Client: A glycine, with no side chain to cover its backbone, sits in a loop at the binding site of this bacterial thioesterase. How does my nanobody meet it?

Target sequence: MARIRLDIPEGLPFVTEVTVRVGDLNYGNHLGNDALLGLLHEARLQFLASLGWSEMDVGGQASIMADAAIVYKSQGRRGDRLRIEVGAGDLTGSGFDVLYRVSQADTGVLVALAKTALVLFDYAQGRPVRLSDDVRARLEGLSA

Starting nanobody: EVQLVESGGGLVQAGGSLRLSCVASGIEEDLLLMAWYRQPPGNERDWVATILRDRIYYADSVKGRFTVSRDNAKNTLYLQMNSLEPEDTATYYCWDNDNDIWGQGTLVTVSS

A model of the two together, with the target as the first chain:
């Protein structure tokens, strides 16, 4: 099986910071892989909010996560301040990628790279829906 | 370049069955989300069914009669249509979400 490779650009437009808490640790006393997904989820919500959106309201449509990929670069420990950069990546007919770079705030050491694919979804009809022109234009403005 | 080609359409009597195929070419990875749409004569294109990985969603009008499946080794999406009704007459289109492209369509005519 080929190793997962993620080419996540530097200088993503949204930045937030989270602190690793005791509840985020695995048995080895390091930031757990599942806990990192939770931190990325929070960062994604903040990113969407900075655009005037939420997971239930991206230009008036809900969204779901279609897939996720994470490459772990270094360990996190309780008390570490993690800088999470977030941006938009490739657009599809019904969605877009969210890109993440996670690093130690103090040292800049890369902790993880990630990508999640969001799909606009109509829960009442139970189906994916296509991006509106307005949402597409807003997202294209971010990646330019 | 990704291309989609539908086939399997034709004339069938009410109550009959057809299986449509959509062959994708020019792809390097499995397609994550694909759908079937149909356009009845003189009408807008209607959503029929979507496959997202292993989850399949159907329009109410086709539930229980139509079945979507996918063969990743052949890069082919299928639509098995059973208990066909004249109202199912339409040009059926395959759509690839990842590249936002459509096939050329295949005509299904259901006679009473």
């Amino acid at each position: 099986m080929a190793r997962i490779r993620l080419d996540i650009p530097e200088g993503l437009p949204f930045v937030t910071e989270v602190t690793v808490r005791v509840g985020d640790l695995n048995y080895g006393n390091h930031l757990g892989n599942d806990a990192l997904l939770g931190l990325l989820h929070e960062a994604r919500l903040q990113f969407l909010a900075s655009l005037g959106w939420s997971e239930m309201d991206v230009g008036g449509q809900a969204s779901i996560m279609a897939d996720a990929a994470i490459v772990y670069k270094s360990q996190g420990r309780r008390g570490d301040r993690l800088r999470i950069e977030v941006g938009a990546g490739d657009l599809t007919g019904s969605g877009f990628d969210v890109l993440y770079r996670v690093s130690q705030a103090d040292t800049g050491v890369l902790v993880a790279l990630a990508k999640t694919a969001l799909v606009l979804f109509d829960y009442a009809q139970g189906r994916p829906v296509r991006l509106s022109d307005d949402v597409r234009a807003r997202l294209e403005g971010l990646s330019a | 370049e990704v291309q989609l080609v539908e086939s399997g359409g034709g004339l069938v009597q009410a109550g009959g069955s057809l299986r449509l195929s959509c062959v994708a070419s020019g792809i390097e990875e499995d397609l994550l989300l694909m759908a079937w749409y149909r356009q009845p004569p003189g009408n807008e294109r209607d959503w029929v069914a979507t496959i997202l990985r292993d989850r399949i969603y159907y329009a109410d009008s086709v539930k229980g009669r139509f079945t979507v499946s996918r063969d990743n080794a052949k890069n082919t999406l299928y639509l098995q249509m059973n208990s066909l009704e004249p109202e199912d007459t339409a040009t059926y289109y395959c759509w690839d979400n990842d590249n936002d492209i459509w096939g050329q369509g295949t005509l299904v005519t259901v006679s009473s």

Consultant: Every structure here is modelled, and every verdict on binding is a prediction from that model, not a measurement. Numbering runs sequentially along each chain, with no antibody scheme.

That residue is the target's Gly93, met by Trp95, Asn97 and Asp100 of the binder's CDR3. Binder Leu33, Thr50 and Tyr57 lie against target strands around Val119, Phe121 and Pro128, while Arg53 pairs with target Asp67.

Client: What does Asn97→Asp in CDR3 do?

Consultant: It is predicted to be helpful, and becomes the best design so far. Asparagine hydrogen-bonds to target Ser94 and the backbone of Gly93 and Ser94. Aspartate keeps all that, adds a hydrogen bond to Thr92 and packs against Ser94. A carboxylate of the same size probably suits the loop's hydrogen-bond donors better.

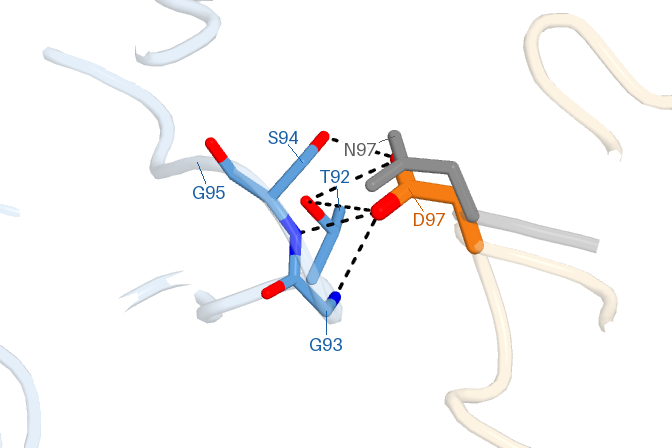
Asn97→Asp beside target Thr92, Gly93 and Ser94, with the old side chain gray, the new one orange and target residues blue. These views use one predicted model apiece and draw its polar contacts as dashes; the text follows the consensus of the predictions, so the two can differ.

Client: And Asp97→Gln?

Consultant: This candidate underperforms badly in silico. Aspartate's hold on the target loop gives way to a complex that cannot be placed with confidence. Glutamine is neutral and longer, and may overshoot the donors.

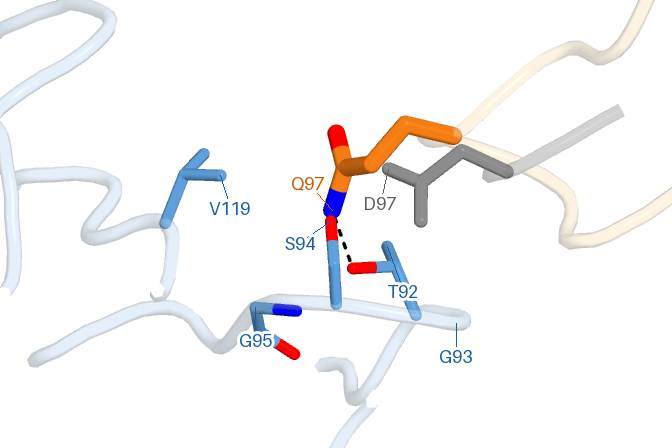
Asp97→Gln with target Thr92, Gly93, Ser94 and Val119.

Client: What about Arg53→Gly in CDR2?

Consultant: The change is predicted to be harmless, though no gain, so arginine stays. Arginine has a salt bridge to target Asp67 and a hydrogen bond to the Ala66 backbone, while glycine makes no lasting contact. Those polar bonds may barely repay the cost of taking arginine out of water.

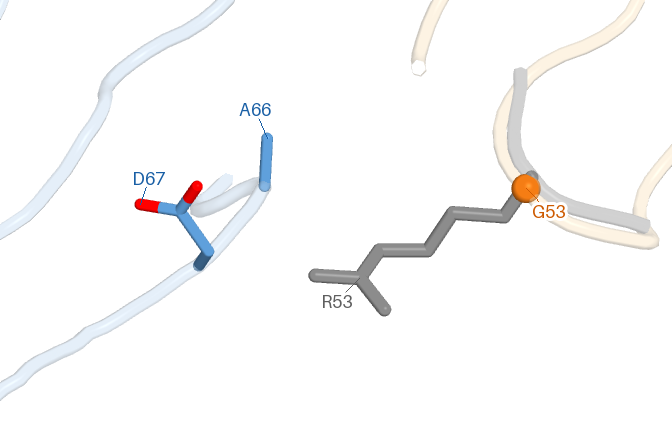
Arg53→Gly with target Ala66 and Asp67.

Client: How does Trp95→Ser in CDR3 fare?

Consultant: It is predicted to be very harmful. Tryptophan rests against target Gly93 and Arg130, whereas serine leaves no reliable pose. Presumably a small hydroxyl cannot replace a broad ring as a surface for arginine to lie on.

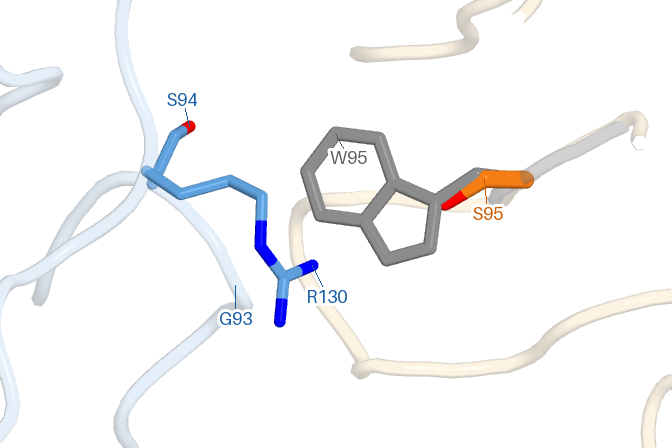
Trp95→Ser, laid onto the earlier design's pose, with target Gly93, Ser94 and Arg130.

Client: Suppose we make Leu33→Asn in CDR1.

Consultant: That underperforms in silico. Leucine packs against target Val119 and Pro128, but asparagine only grazes Val119, and the binder shifts. Binder Trp47 and Thr50 gain contacts around target Gly126, while Arg53 loses its bond to Ala66, Tyr57 leaves Pro128 and Trp95 leaves Gly93. A polar amide seems a poor match for this nonpolar patch.

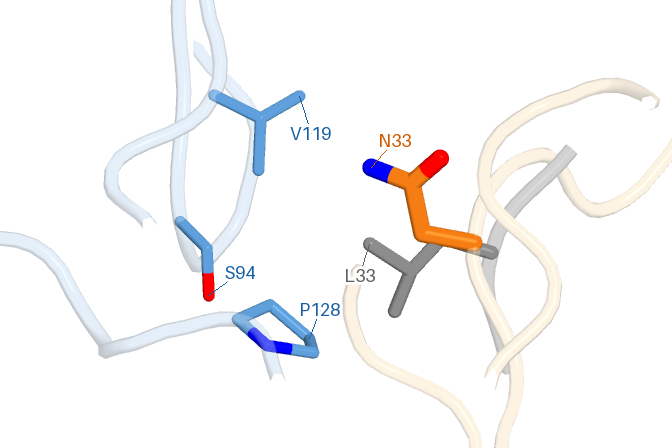
Leu33→Asn with target Ser94, Val119 and Pro128.

Client: What happens with Asp97→Gly?

Consultant: The candidate heavily underperforms in silico, and its docking is uncertain. Glycine could still offer a backbone bond to target Gly93, but has no side chain for Thr92 and Ser94. The backbone alone appears insufficient.

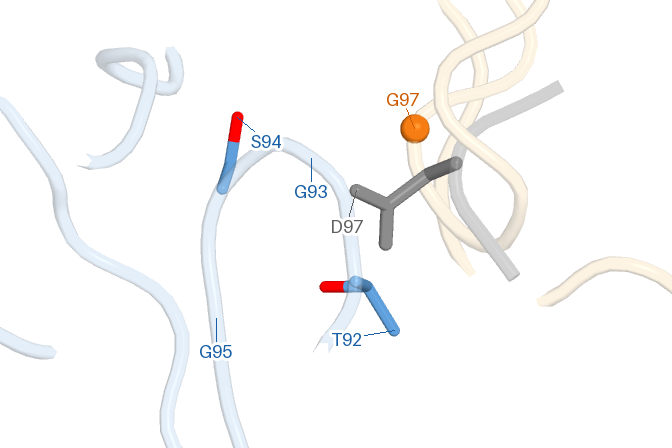
Asp97→Gly with target Thr92, Gly93 and Ser94.

Client: And Leu33→Met?

Consultant: Predicted to be harmless, without displacing leucine. Methionine keeps the packing on target Pro128 but not Val119. Binder Arg53 also loses its bond to Ala66, and Asp97 its packing on Ser94. Compared with asparagine, this suggests that staying hydrophobic matters more than exact shape.

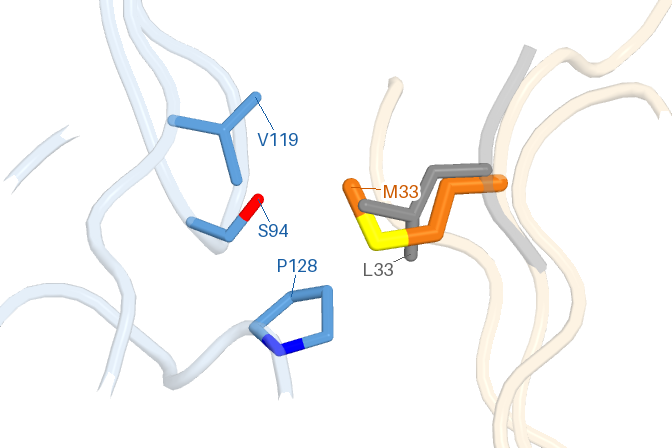
Leu33→Met with target Ser94, Val119 and Pro128.

Client: What does Asp97→His give?

Consultant: A large predicted harm. No dependable pose replaces aspartate's bonds to the target loop. Histidine can hydrogen-bond, but its ring is bulkier and lacks the negative charge, and either difference could matter.

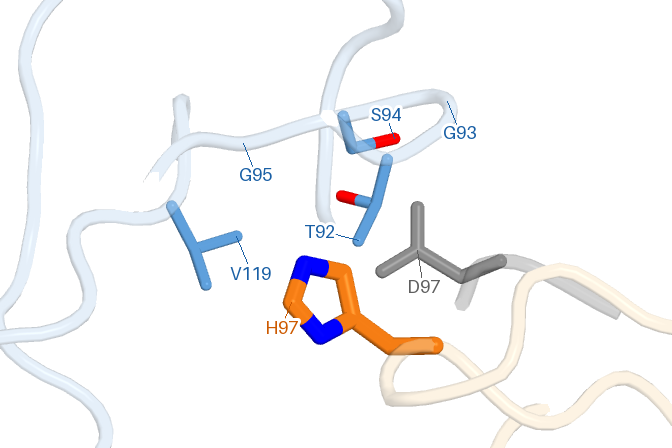
Asp97→His with target Thr92, Gly93, Ser94 and Val119.

Client: How about its neighbor, Asp98→Leu?

Consultant: In silico it comes out about level, and is not kept. Both side chains merely brush target Leu91 and Thr92, though binder Asp97 loses its packing on Ser94. Position 98 is probably too peripheral for its chemistry to count much.

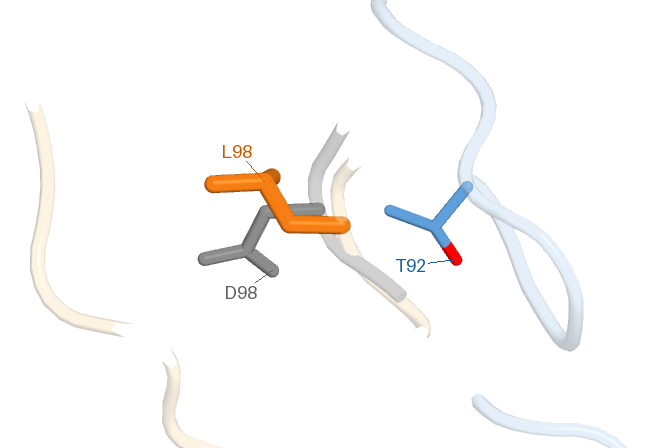
Asp98→Leu with target Thr92.

Client: What of Asp100→Met, also in CDR3?

Consultant: It outperforms by a wide margin in silico and is now the best design so far. Aspartate packs on target Gly93 and forms salt bridges with Arg130 and Arg136. Methionine gives up the bridges and lies against Thr92 and Gly93. Elsewhere, binder Leu52 gains packing on Val119, while Arg53 loses its Ala66 bond and Trp95 its Gly93 contact. Covering the loop with a nonpolar chain seems worth more than charge pairs that compete with water.

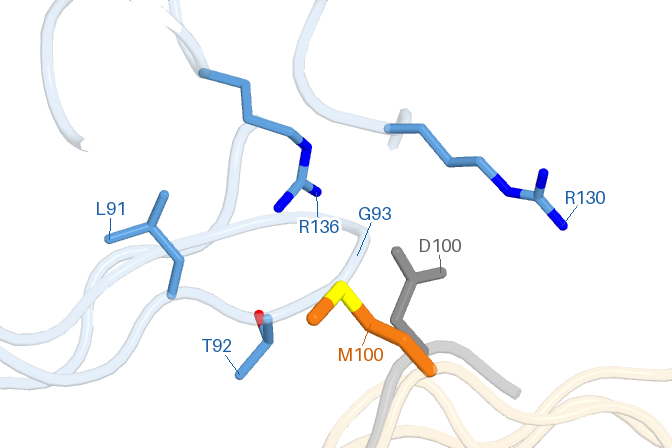
Asp100→Met with target Thr92, Gly93, Arg130 and Arg136.

Client: From there, Met100→His?

Consultant: That is predicted to be strongly harmful. Histidine trades methionine's packing for hydrogen bonds to the target's Gly93 backbone and Arg136. As with aspartate, polar bonds here apparently cannot match a flexible, nonpolar fit.

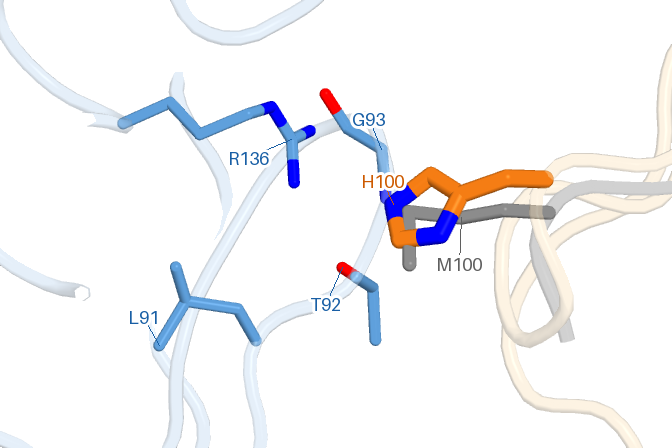
Met100→His with target Thr92, Gly93 and Arg136.

Client: And Trp95→Gln?

Consultant: This one underperforms severely in silico. Tryptophan packs against target Arg130, which glutamine scarcely reaches. Taken with serine, that points to a need for the large aromatic face.

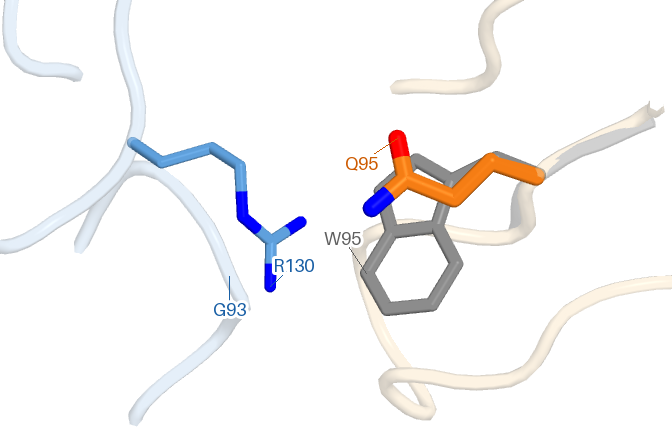
Trp95→Gln with target Gly93 and Arg130.

Client: Where does Asp97→Ser land?

Consultant: It is predicted to be very harmful, with no trustworthy pose. Aspartate both bonds to the target loop and packs on Gly93 and Ser94. Serine's short, neutral hydroxyl probably cannot span the same partners.

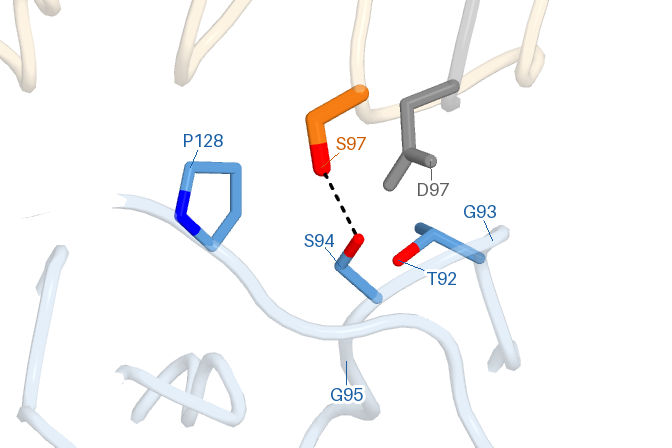
Asp97→Ser with target Thr92, Gly93, Ser94 and Pro128.

Client: What about Arg53→Leu?

Consultant: Leucine outperforms arginine in silico, making this the best design so far. The salt bridge to target Asp67 gives way to packing on Ala66, and binder Arg55 gains a hydrogen bond to the Met65 backbone. Since glycine only ties with arginine, the benefit likely comes from what leucine adds: nonpolar contact, and perhaps better placement of Arg55.

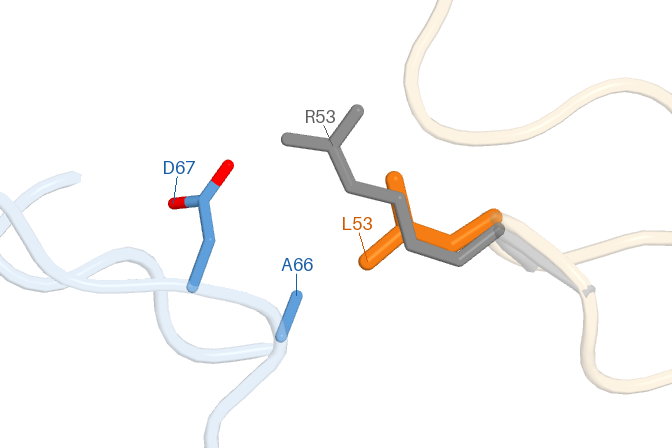
Arg53→Leu with target Ala66 and Asp67.

Client: How does Asp97→Thr do?

Consultant: It underperforms sharply in silico. The model cannot settle on a pose, so no new contacts can be set against aspartate's network. Threonine is close in size, but its early branch and lone hydroxyl presumably miss the target loop's geometry.

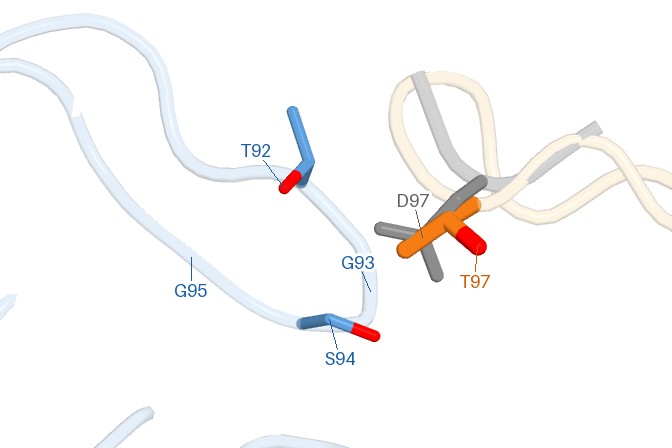
Asp97→Thr, laid onto the earlier design's pose, with target Thr92, Gly93 and Ser94.

Client: And Leu53→Gly?

Consultant: The change is predicted to be harmful. The packing on target Ala66 disappears, along with binder Arg55's bond to Met65. Glycine costs nothing against arginine but loses to leucine, which supports the idea that leucine makes a useful contact.

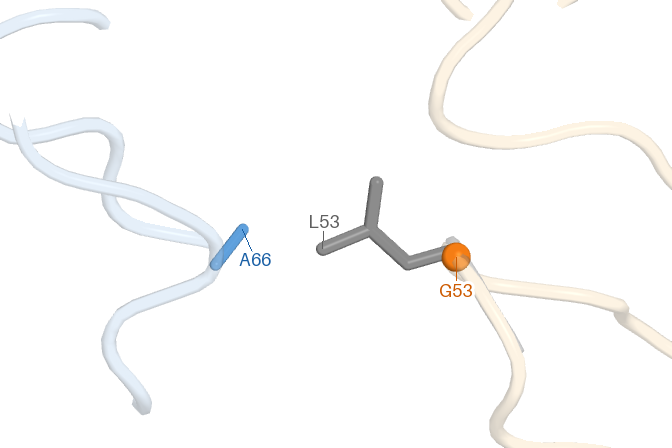
Leu53→Gly with target Ala66.

Client: Which design comes out best overall?

Consultant: The one carrying Asn97→Asp, Asp100→Met and Arg53→Leu. It far outperforms the start in silico, with a confidently modelled interface.

Final nanobody: EVQLVESGGGLVQAGGSLRLSCVASGIEEDLLLMAWYRQPPGNERDWVATILLDRIYYADSVKGRFTVSRDNAKNTLYLQMNSLEPEDTATYYCWDDDNMIWGQGTLVTVSS

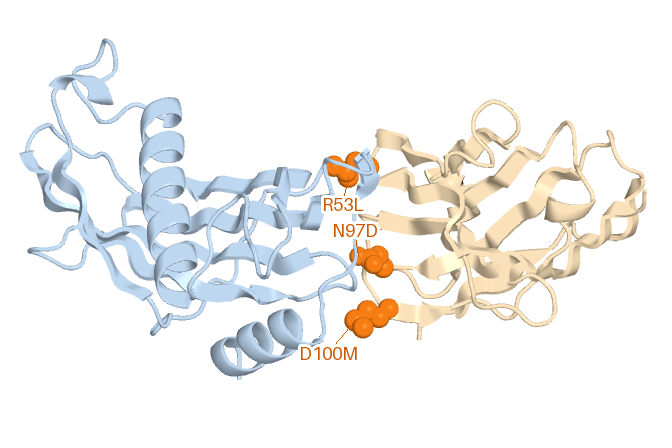
The whole final complex, with the target pale blue, the binder pale orange and side chains that differ from the start as orange spheres.

Client: So what does this target want from a binder?

Consultant: The predictions favor a precise polar anchor surrounded by packing. The anchor is binder Asp97, bonded to the target loop from Thr92 to Ser94. Asparagine serves less well, and glutamine, histidine, glycine, serine and threonine all lose the confident pose.

Around it, they favor tryptophan at binder position 95 against target Arg130, methionine at 100 over Thr92, Gly93 and Arg136, and leucine at 53 on Ala66. Position 33 does best with a hydrophobic side chain, leucine or methionine, while 98 accepts aspartate or leucine. Binder Trp47, Leu52 and Tyr57 cover the strands from Val119 to Pro128, though no candidate tests them.

The predictions argue against smaller polar side chains at 95, a polar amide at 33, histidine at 100, and choosing a charge just because the target offers its opposite. At both 53 and 100, nonpolar packing is predicted to beat a salt bridge.